Client: The target is a cytosolic protein, with this sequence: MSERFFLYDDLEETKTRFVSFMGENQRFDLAIIQSSRYYGKQLVLDIQGSRFAIIGPDDLKEEGYLEFAFKLSEEDAEELRSFLYEMI

The starting minibinder is: MKVTNPLYLLKMKNTNETKLAVKQYGDTEEEVGDISLAVYNSLEEIEEEEGEEIVEDVKEIMEELGISEDDIESYIILKFVEEQ

Modelled complex:
């Protein structure tokens, strides 16, 4: 019998957007999850790159953040940043 | 690939809403990282691909929310993976 101990066992009704758009060099497939769990930030999943990041407006302003978080080139990260400004 | 802190998103039929459930094990919290994401259409698929423990988690979430398979369009299972 396995023993499962939860630090958190929370249920929340959320809004999630599943979005796909074509950038100049790659397709972006994203899930953007709004949850109070992230204190006004959003959980952003990069489905194509199999990465996640907890992103708020200040993070979008941080130079190099999206490049690091999603392992993107400057060009691809700028395309993603422009899109996320409209969604976050 | 190490998997921690599974998240479950149950996409409901006939709405734009999802139900988020968090089953978190251990004390690791990451703001950035890798994910393992899988989408299933039935509990049978989940059992075959993920195993009995994940199916039990999903069933517990469904019971707590008072929803059935007939209410659910798809099961989205997220596993946050620590980089090594």
């Amino acid at each position: 019998m396995s023993e499962r101990f939860f630090l958190y066992d929370d249920l929340e009704e959320t809004k999630t957007r599943f979005v796909s758009f074509m950038g100049e060099n790659q397709r972006f497939d994203l899930a953007i999850i709004q949850s109070s769990r992230y204190y006004g930030k959003q959980l952003v999943l990069d489905i194509q790159g199999s990465r996640f990041a907890i992103i708020g407006p200040d993070d979008l302003k941080e130079e190099g953040y999206l490049e690091f978080a999603f392992k993107l080139s400057e060009e691809d990260a700028e395309e993603l940043r422009s899109f996320l400004y409209e969604m976050i | 690939m190490k998997v921690t802190n599974p998240l479950y998103l149950l996409k409901m039929k006939n709405t734009n809403e999802t139900k988020l459930a968090v089953k978190q094990y251990g004390d690791t919290e990451e703001e950035v990282g890798d994910i393992s994401l899988a989408v299933y259409n039935s509990l049978e698929e989940i059992e075959e691909e993920e195993g009995e423990e994940i199916v039990e988690d999903v069933k517990e979430i469904m019971e707590e929310l008072g929803i059935s398979e007939d209410d659910i369009e798809s099961y989205i299972i997220l596993k946050f993976v620590e980089e090594q």

Consultant: All structures and binding outcomes here are computed predictions, not laboratory measurements.

Client: With the starting design as the template, how does binding shift with Tyr25Gly? The binder's Tyr25, in strand 2, rests against target Arg4 and Phe6.

Consultant: Predicted binding shifts downward. No reliable pose emerges, but glycine may both remove packing and make the strand too flexible.

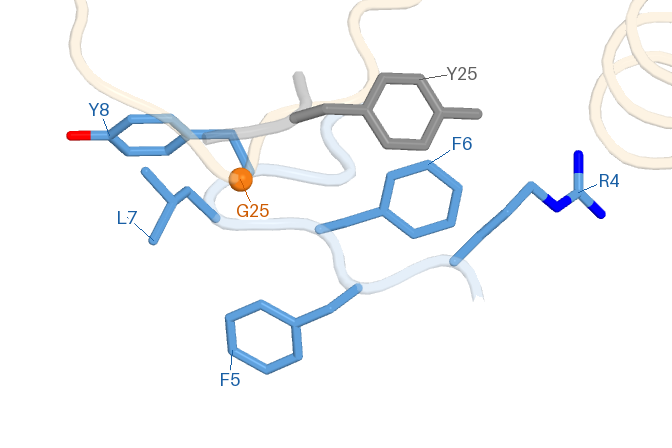
Tyr25Gly laid onto the earlier pose near target Arg4 and Phe6, with the old side chain gray, the new orange and target residues blue. The close-ups each come from a single predicted structure, whose polar contacts are dashed; a bond that most other predictions lack is treated as absent in the text.

Client: Does Glu83Met outperform the template? Glu83, in binder strand 4, forms salt bridges with target Arg51 and Lys71.

Consultant: No, predicted performance is on par, so the template stays. Methionine finds no lasting contact, which suggests those bridges contribute little.

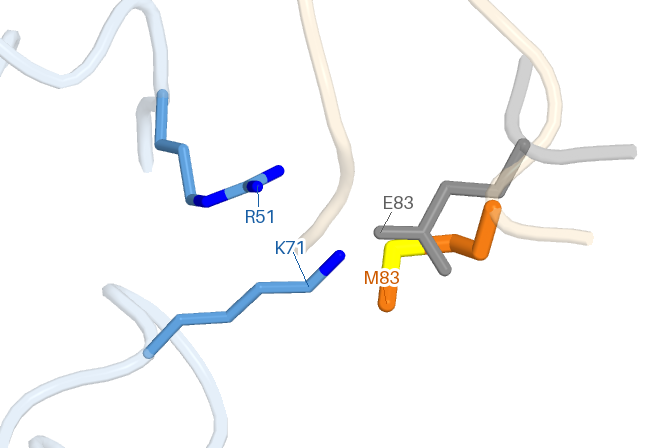
Glu83Met near target Arg51 and Lys71.

Client: Does Leu20Met bind more tightly or more loosely? Leu20, in binder strand 2, pairs backbones with target Glu12 and touches Thr14.

Consultant: Neither; it is expected to bind about as well and isn't adopted. Methionine keeps both contacts and adds packing against Glu12, apparently an even trade between similarly sized hydrophobic residues.

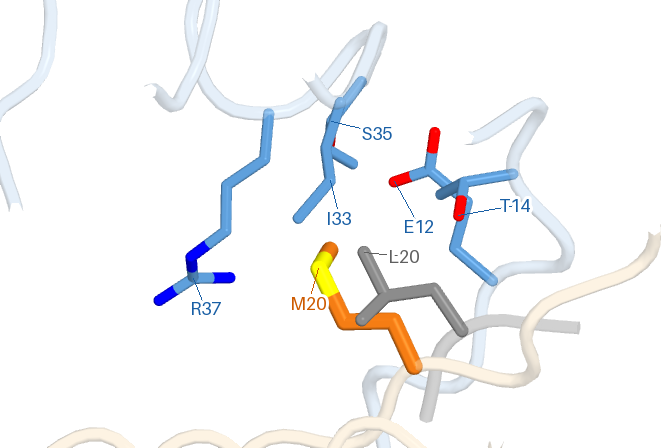
Leu20Met near target Glu12 and Thr14.

Client: Does Asp27Lys shift binding? This binder loop residue only grazes target Leu7.

Consultant: Predicted binding doesn't shift appreciably, and Asp27 stays. Lysine has no steady partner, which may be why reversing the charge matters little.

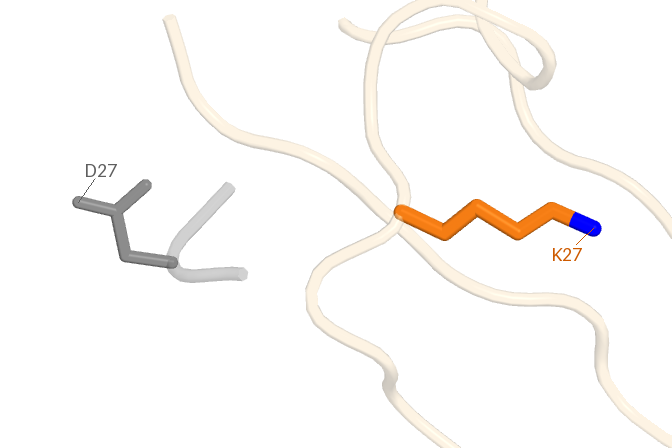
Asp27Lys, with the old binder laid onto the new pose and no target residue close enough to draw.

Client: Does Lys19Phe outperform the template? Lys19, in binder strand 2, lies against target Glu13 and forms a salt bridge with it.

Consultant: Yes, it is predicted to, and becomes the template. Phenylalanine loses the bridge but still leans on Glu13, while binder Thr18 gains a hydrogen bond to the backbone of target Thr14. Phenylalanine suits strands and may steady the pairing.

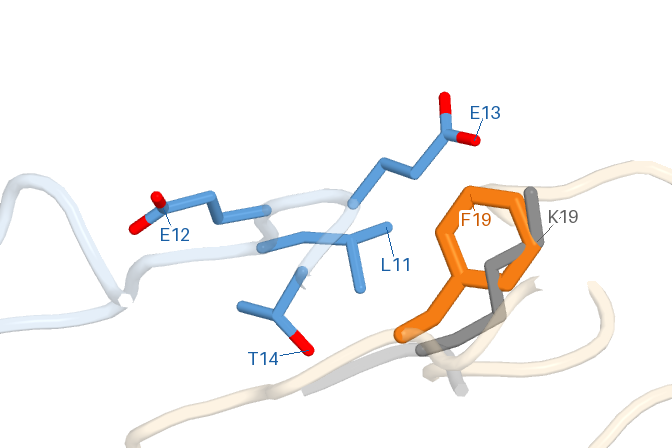
Lys19Phe near target Glu13 and Thr14.

Client: Is binding tighter or looser with Asp34Tyr/Ile61Glu? Binder Asp34, in strand 3, forms a salt bridge with target Arg51; binder Ile61, in helix 2, brushes target Leu11.

Consultant: Far looser in the prediction, with no dependable pose. Losing the bridge or putting charge in a hydrophobic position could be responsible; the effects can't be separated.

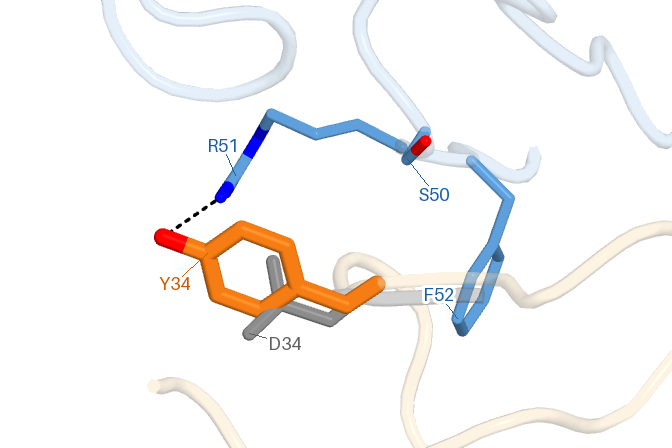
Asp34Tyr near target Ser50, Arg51 and Phe52.

Client: How does binding shift with Lys23Tyr/Tyr25Glu, in binder strand 2? Lys23 touches target Phe6 and pairs with the charge of Asp9, while Tyr25 contacts target Arg4 and Phe6.

Consultant: It is predicted to shift upward, and both edits join the template. Tyr23 sits against target Leu7, and Glu25 just reaches target Asp9. Elsewhere, binder Asp27 gains a salt bridge to target Arg37, while binder Gln24 loses its contacts with target Tyr8. The gain may reflect this rearrangement, and neither edit can be credited alone.

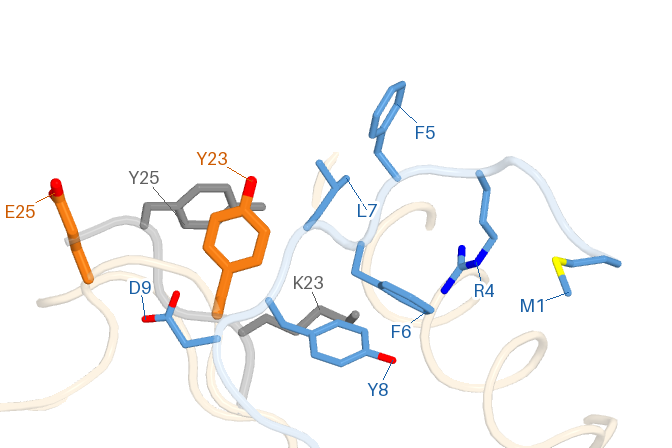
Lys23Tyr/Tyr25Glu near target Arg4, Phe6, Leu7 and Asp9.

Client: Does Pro6Tyr outperform the template? Pro6, in binder strand 1, has no stable target contact.

Consultant: Yes, by prediction, and it is carried forward. Tyrosine only skims target Arg4, but the pose moves, bringing binder Thr18, Gln24 and Leu37 against target Phe18, Tyr8 and Leu45, respectively. The benefit seems indirect, perhaps from how the ring settles the binder's sheet.

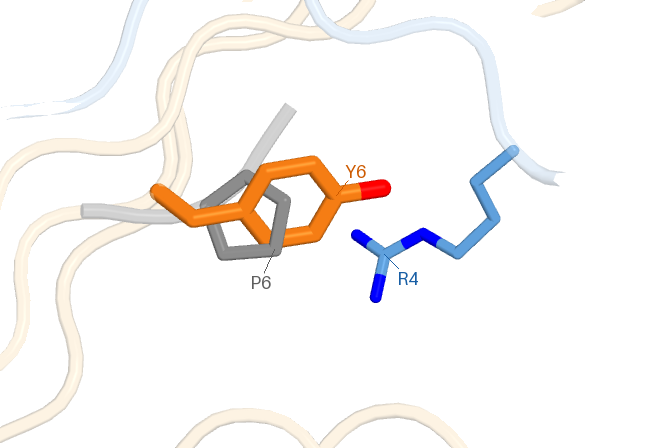
Pro6Tyr near target Arg4.

Client: Does Thr18His tighten or loosen binding? Thr18, in binder strand 2, hydrogen-bonds to target Thr14 and Thr16 and nestles against Thr16 and Phe18.

Consultant: Modelled binding loosens. Histidine keeps the packing and backbone pairing but loses threonine's side-chain hydrogen bonds. A short hydroxyl group probably matches the target's two threonines better.

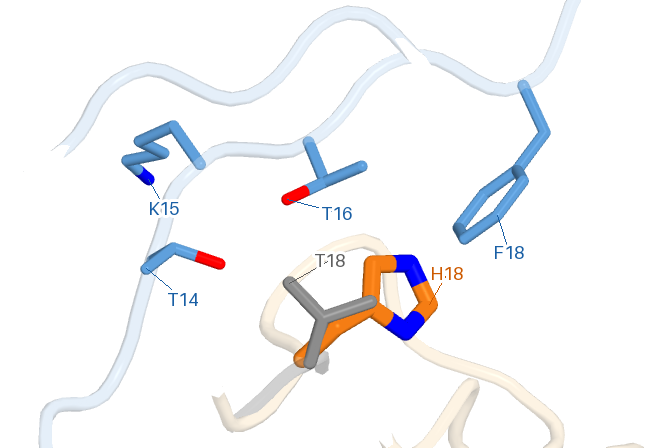
Thr18His near target Thr14, Thr16 and Phe18.

Client: What shift comes with Lys11Arg/Leu20Val? Binder Lys11, in strand 1, touches target Phe18; binder Leu20 meets target Glu12 and Thr14.

Consultant: A large predicted shift downward. Both new residues keep those contacts, so the contacts don't explain the drop, and neither edit can be singled out.

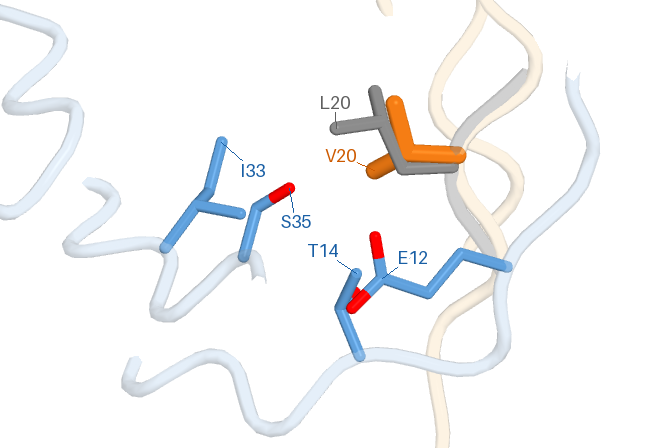
Leu20Val near target Glu12 and Thr14.

Client: Does Thr18Gln outperform the template? It replaces the binder hydroxyl that bonds to target Thr14 and Thr16 with an amide.

Consultant: No, it is predicted to underperform. Glutamine retains the pairing and packing and reaches the backbone of Thr16, but the original side-chain bonds disappear. As with histidine, polarity seems insufficient without threonine's geometry.

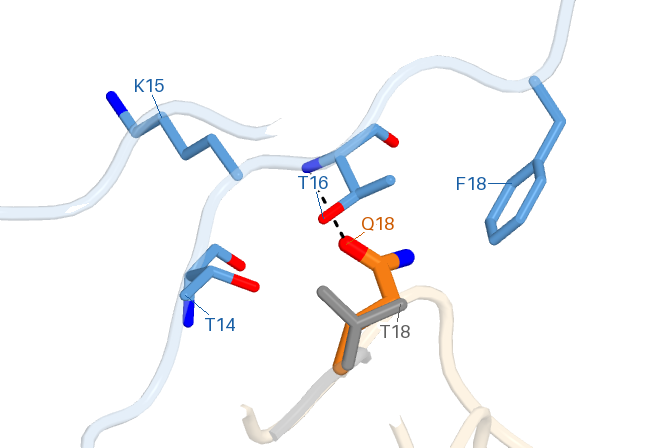
Thr18Gln near target Thr14, Thr16 and Phe18.

Client: Does Gln24Trp bind more tightly or more loosely? Gln24, in binder strand 2, pairs backbones with target Leu7 and Tyr8 and lies against Tyr8.

Consultant: More loosely, as computed. The pose moves, those bonds vanish, and tryptophan merely brushes target Asp9. Its bulk probably disrupts this stretch of strand pairing.

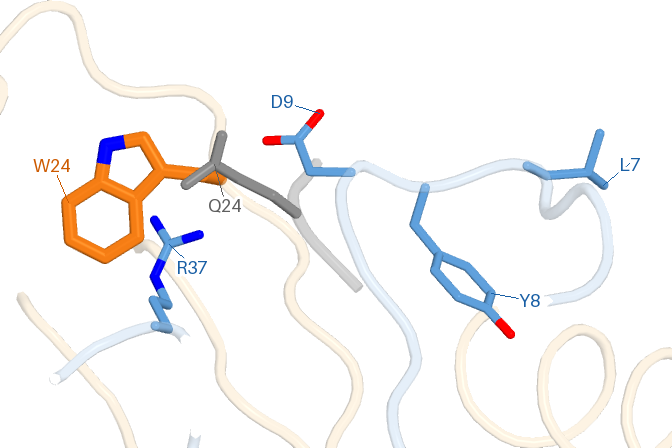
Gln24Trp near target Leu7, Tyr8 and Asp9.

Client: How does Leu20Phe/Leu78Phe shift binding? Binder Leu20 contacts target Glu12 and Thr14; binder Leu78, in strand 4, touches target Phe52.

Consultant: Sharply downward in the prediction. Yet Phe20 adds packing with target Glu12, Ser35, Tyr38 and Leu43, and Phe78 with target Ile33 and Leu45. One or both rings may crowd the interface, so more contact need not mean a better fit.

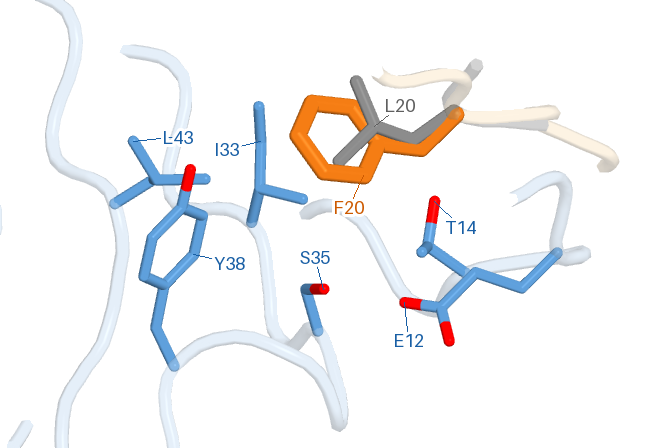
Leu20Phe near target Glu12, Thr14, Ser35, Tyr38 and Leu43.

Client: Does Tyr6Asn outperform the template, whose Tyr6 lightly touches target Arg4?

Consultant: No, predicted performance is far lower. Asparagine holds no steady target contact. This suggests the earlier gain needs tyrosine itself, beyond the removal of proline.

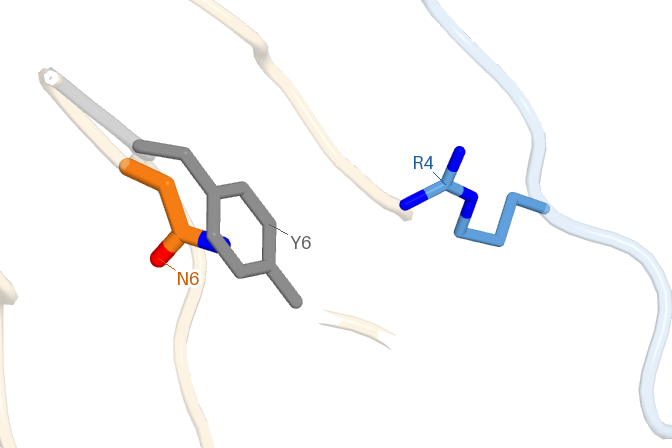
Tyr6Asn near target Arg4.

Client: Is binding tighter or looser with Glu17Asn? Glu17, in a binder loop, sits near the like charge of target Glu13.

Consultant: It is expected to be much looser. Asparagine replaces the apparent repulsion with a hydrogen bond to Glu13, so local contacts don't explain the loss. The pose also moves, which may matter more.

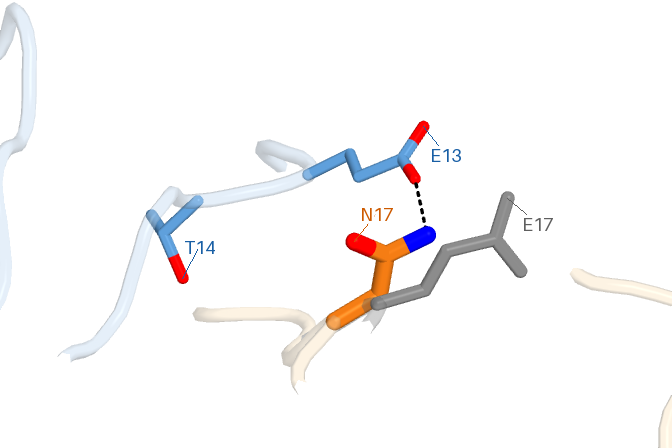
Glu17Asn near target Glu13 and Thr14.

Client: Does Leu9Phe shift binding? Leu9, in binder strand 1, rests against target Phe18 and Ile33.

Consultant: Computed binding shifts steeply downward. Phenylalanine keeps target Ile33 and reaches Leu43, but loses Phe18. The rigid ring probably fits this hydrophobic patch less well than leucine.

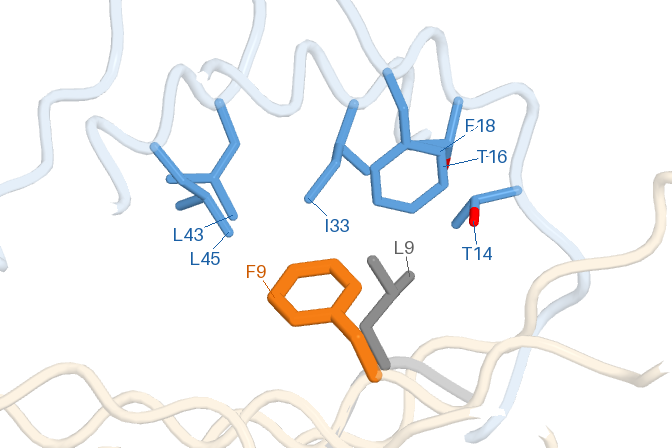
Leu9Phe near target Phe18, Ile33 and Leu43.

Client: Does Leu65Glu outperform the template? Leu65, in binder helix 2, contacts target Leu11.

Consultant: No, this variant is predicted to underperform. Glutamate still touches Leu11, but placing a charge against a hydrophobic side chain likely costs it favorable contact with water.

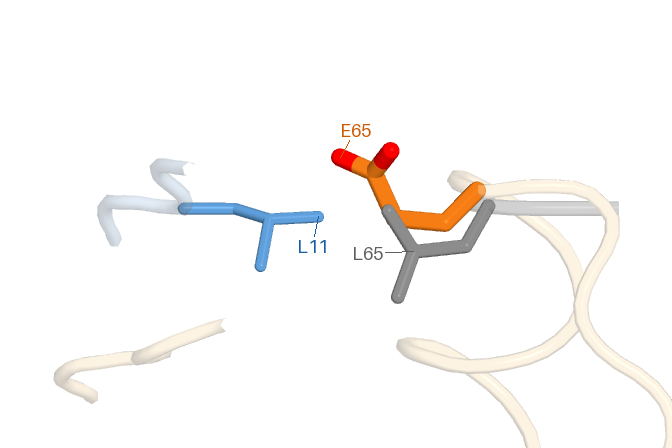
Leu65Glu near target Leu11.

Client: Does Tyr6Gln tighten or loosen binding? It replaces the binder ring that grazes target Arg4.

Consultant: Predicted binding loosens greatly. Glutamine finds no stable partner, the pose moves, and the packing gained with Pro6Tyr at target Phe18, Tyr8 and Leu45 is lost. Both amides thus point to a role for the ring.

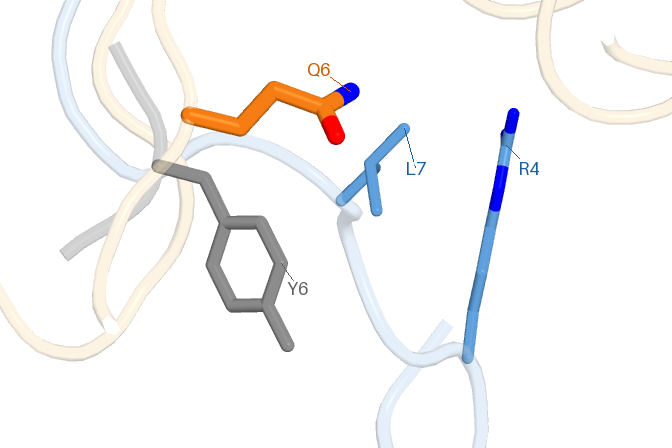
Tyr6Gln near target Arg4 and Leu7.

Client: How does binding shift with Glu50Tyr? Glu50, in binder helix 1, makes no lasting target contact.

Consultant: Upward in the prediction, making this variant the template. Tyrosine has no steady target contact either, although binder Gln24 gains packing against target Leu7. Direct contacts don't explain the improvement.

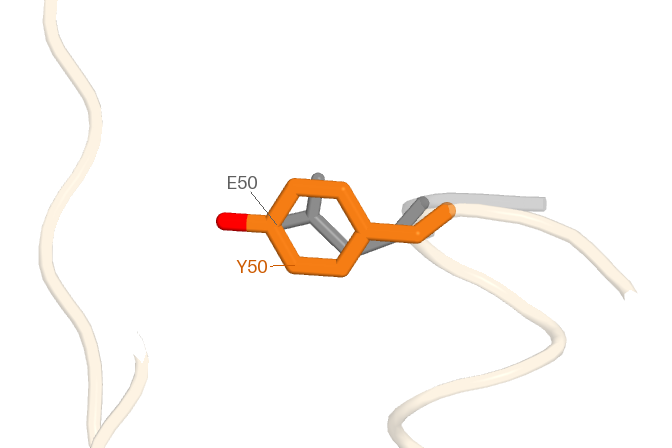
Glu50Tyr, with no target residue close enough to draw.

Client: Which design is best overall?

Consultant: Pro6Tyr/Lys19Phe/Lys23Tyr/Tyr25Glu/Glu50Tyr, predicted to bind far better than the start, with a confidently modelled interface: MKVTNYLYLLKMKNTNETFLAVYQEGDTEEEVGDISLAVYNSLEEIEEEYGEEIVEDVKEIMEELGISEDDIESYIILKFVEEQ

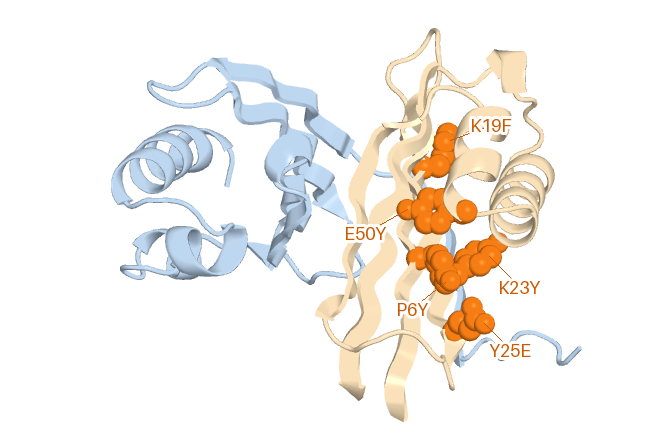
The final complex, with the target pale blue, the binder pale orange and side chains that differ from the start as orange spheres.

Client: What does this target want from a binder?

Consultant: The predictions favor a paired strand, with binder positions 18, 20, 22, 24 and 26 bonding to the target backbone between Phe5 and Thr14. Along it, they prefer threonine's short hydroxyl at 18, phenylalanine over lysine at 19, leucine or methionine at 20, and glutamine over tryptophan at 24. Tyr23 and Glu25 are supported only as a pair; in the final model, binder Glu25, Glu53 and Asp57 form salt bridges with target Arg4.

Beside the strand, they favor well-fitted hydrophobic side chains: binder Leu9 against target Phe18 and Ile33, binder Leu65 against target Leu11, and binder Ile35, Leu78 and Phe80 around target Phe52. Tyrosines at binder positions 6 and 50 appear to help indirectly.

In the binder, the predictions argue against glycine at 25, extra bulk at 9, 18 or 24, negative charge at 65, amides at 6, asparagine at 17, and phenylalanines at 20 and 78 together.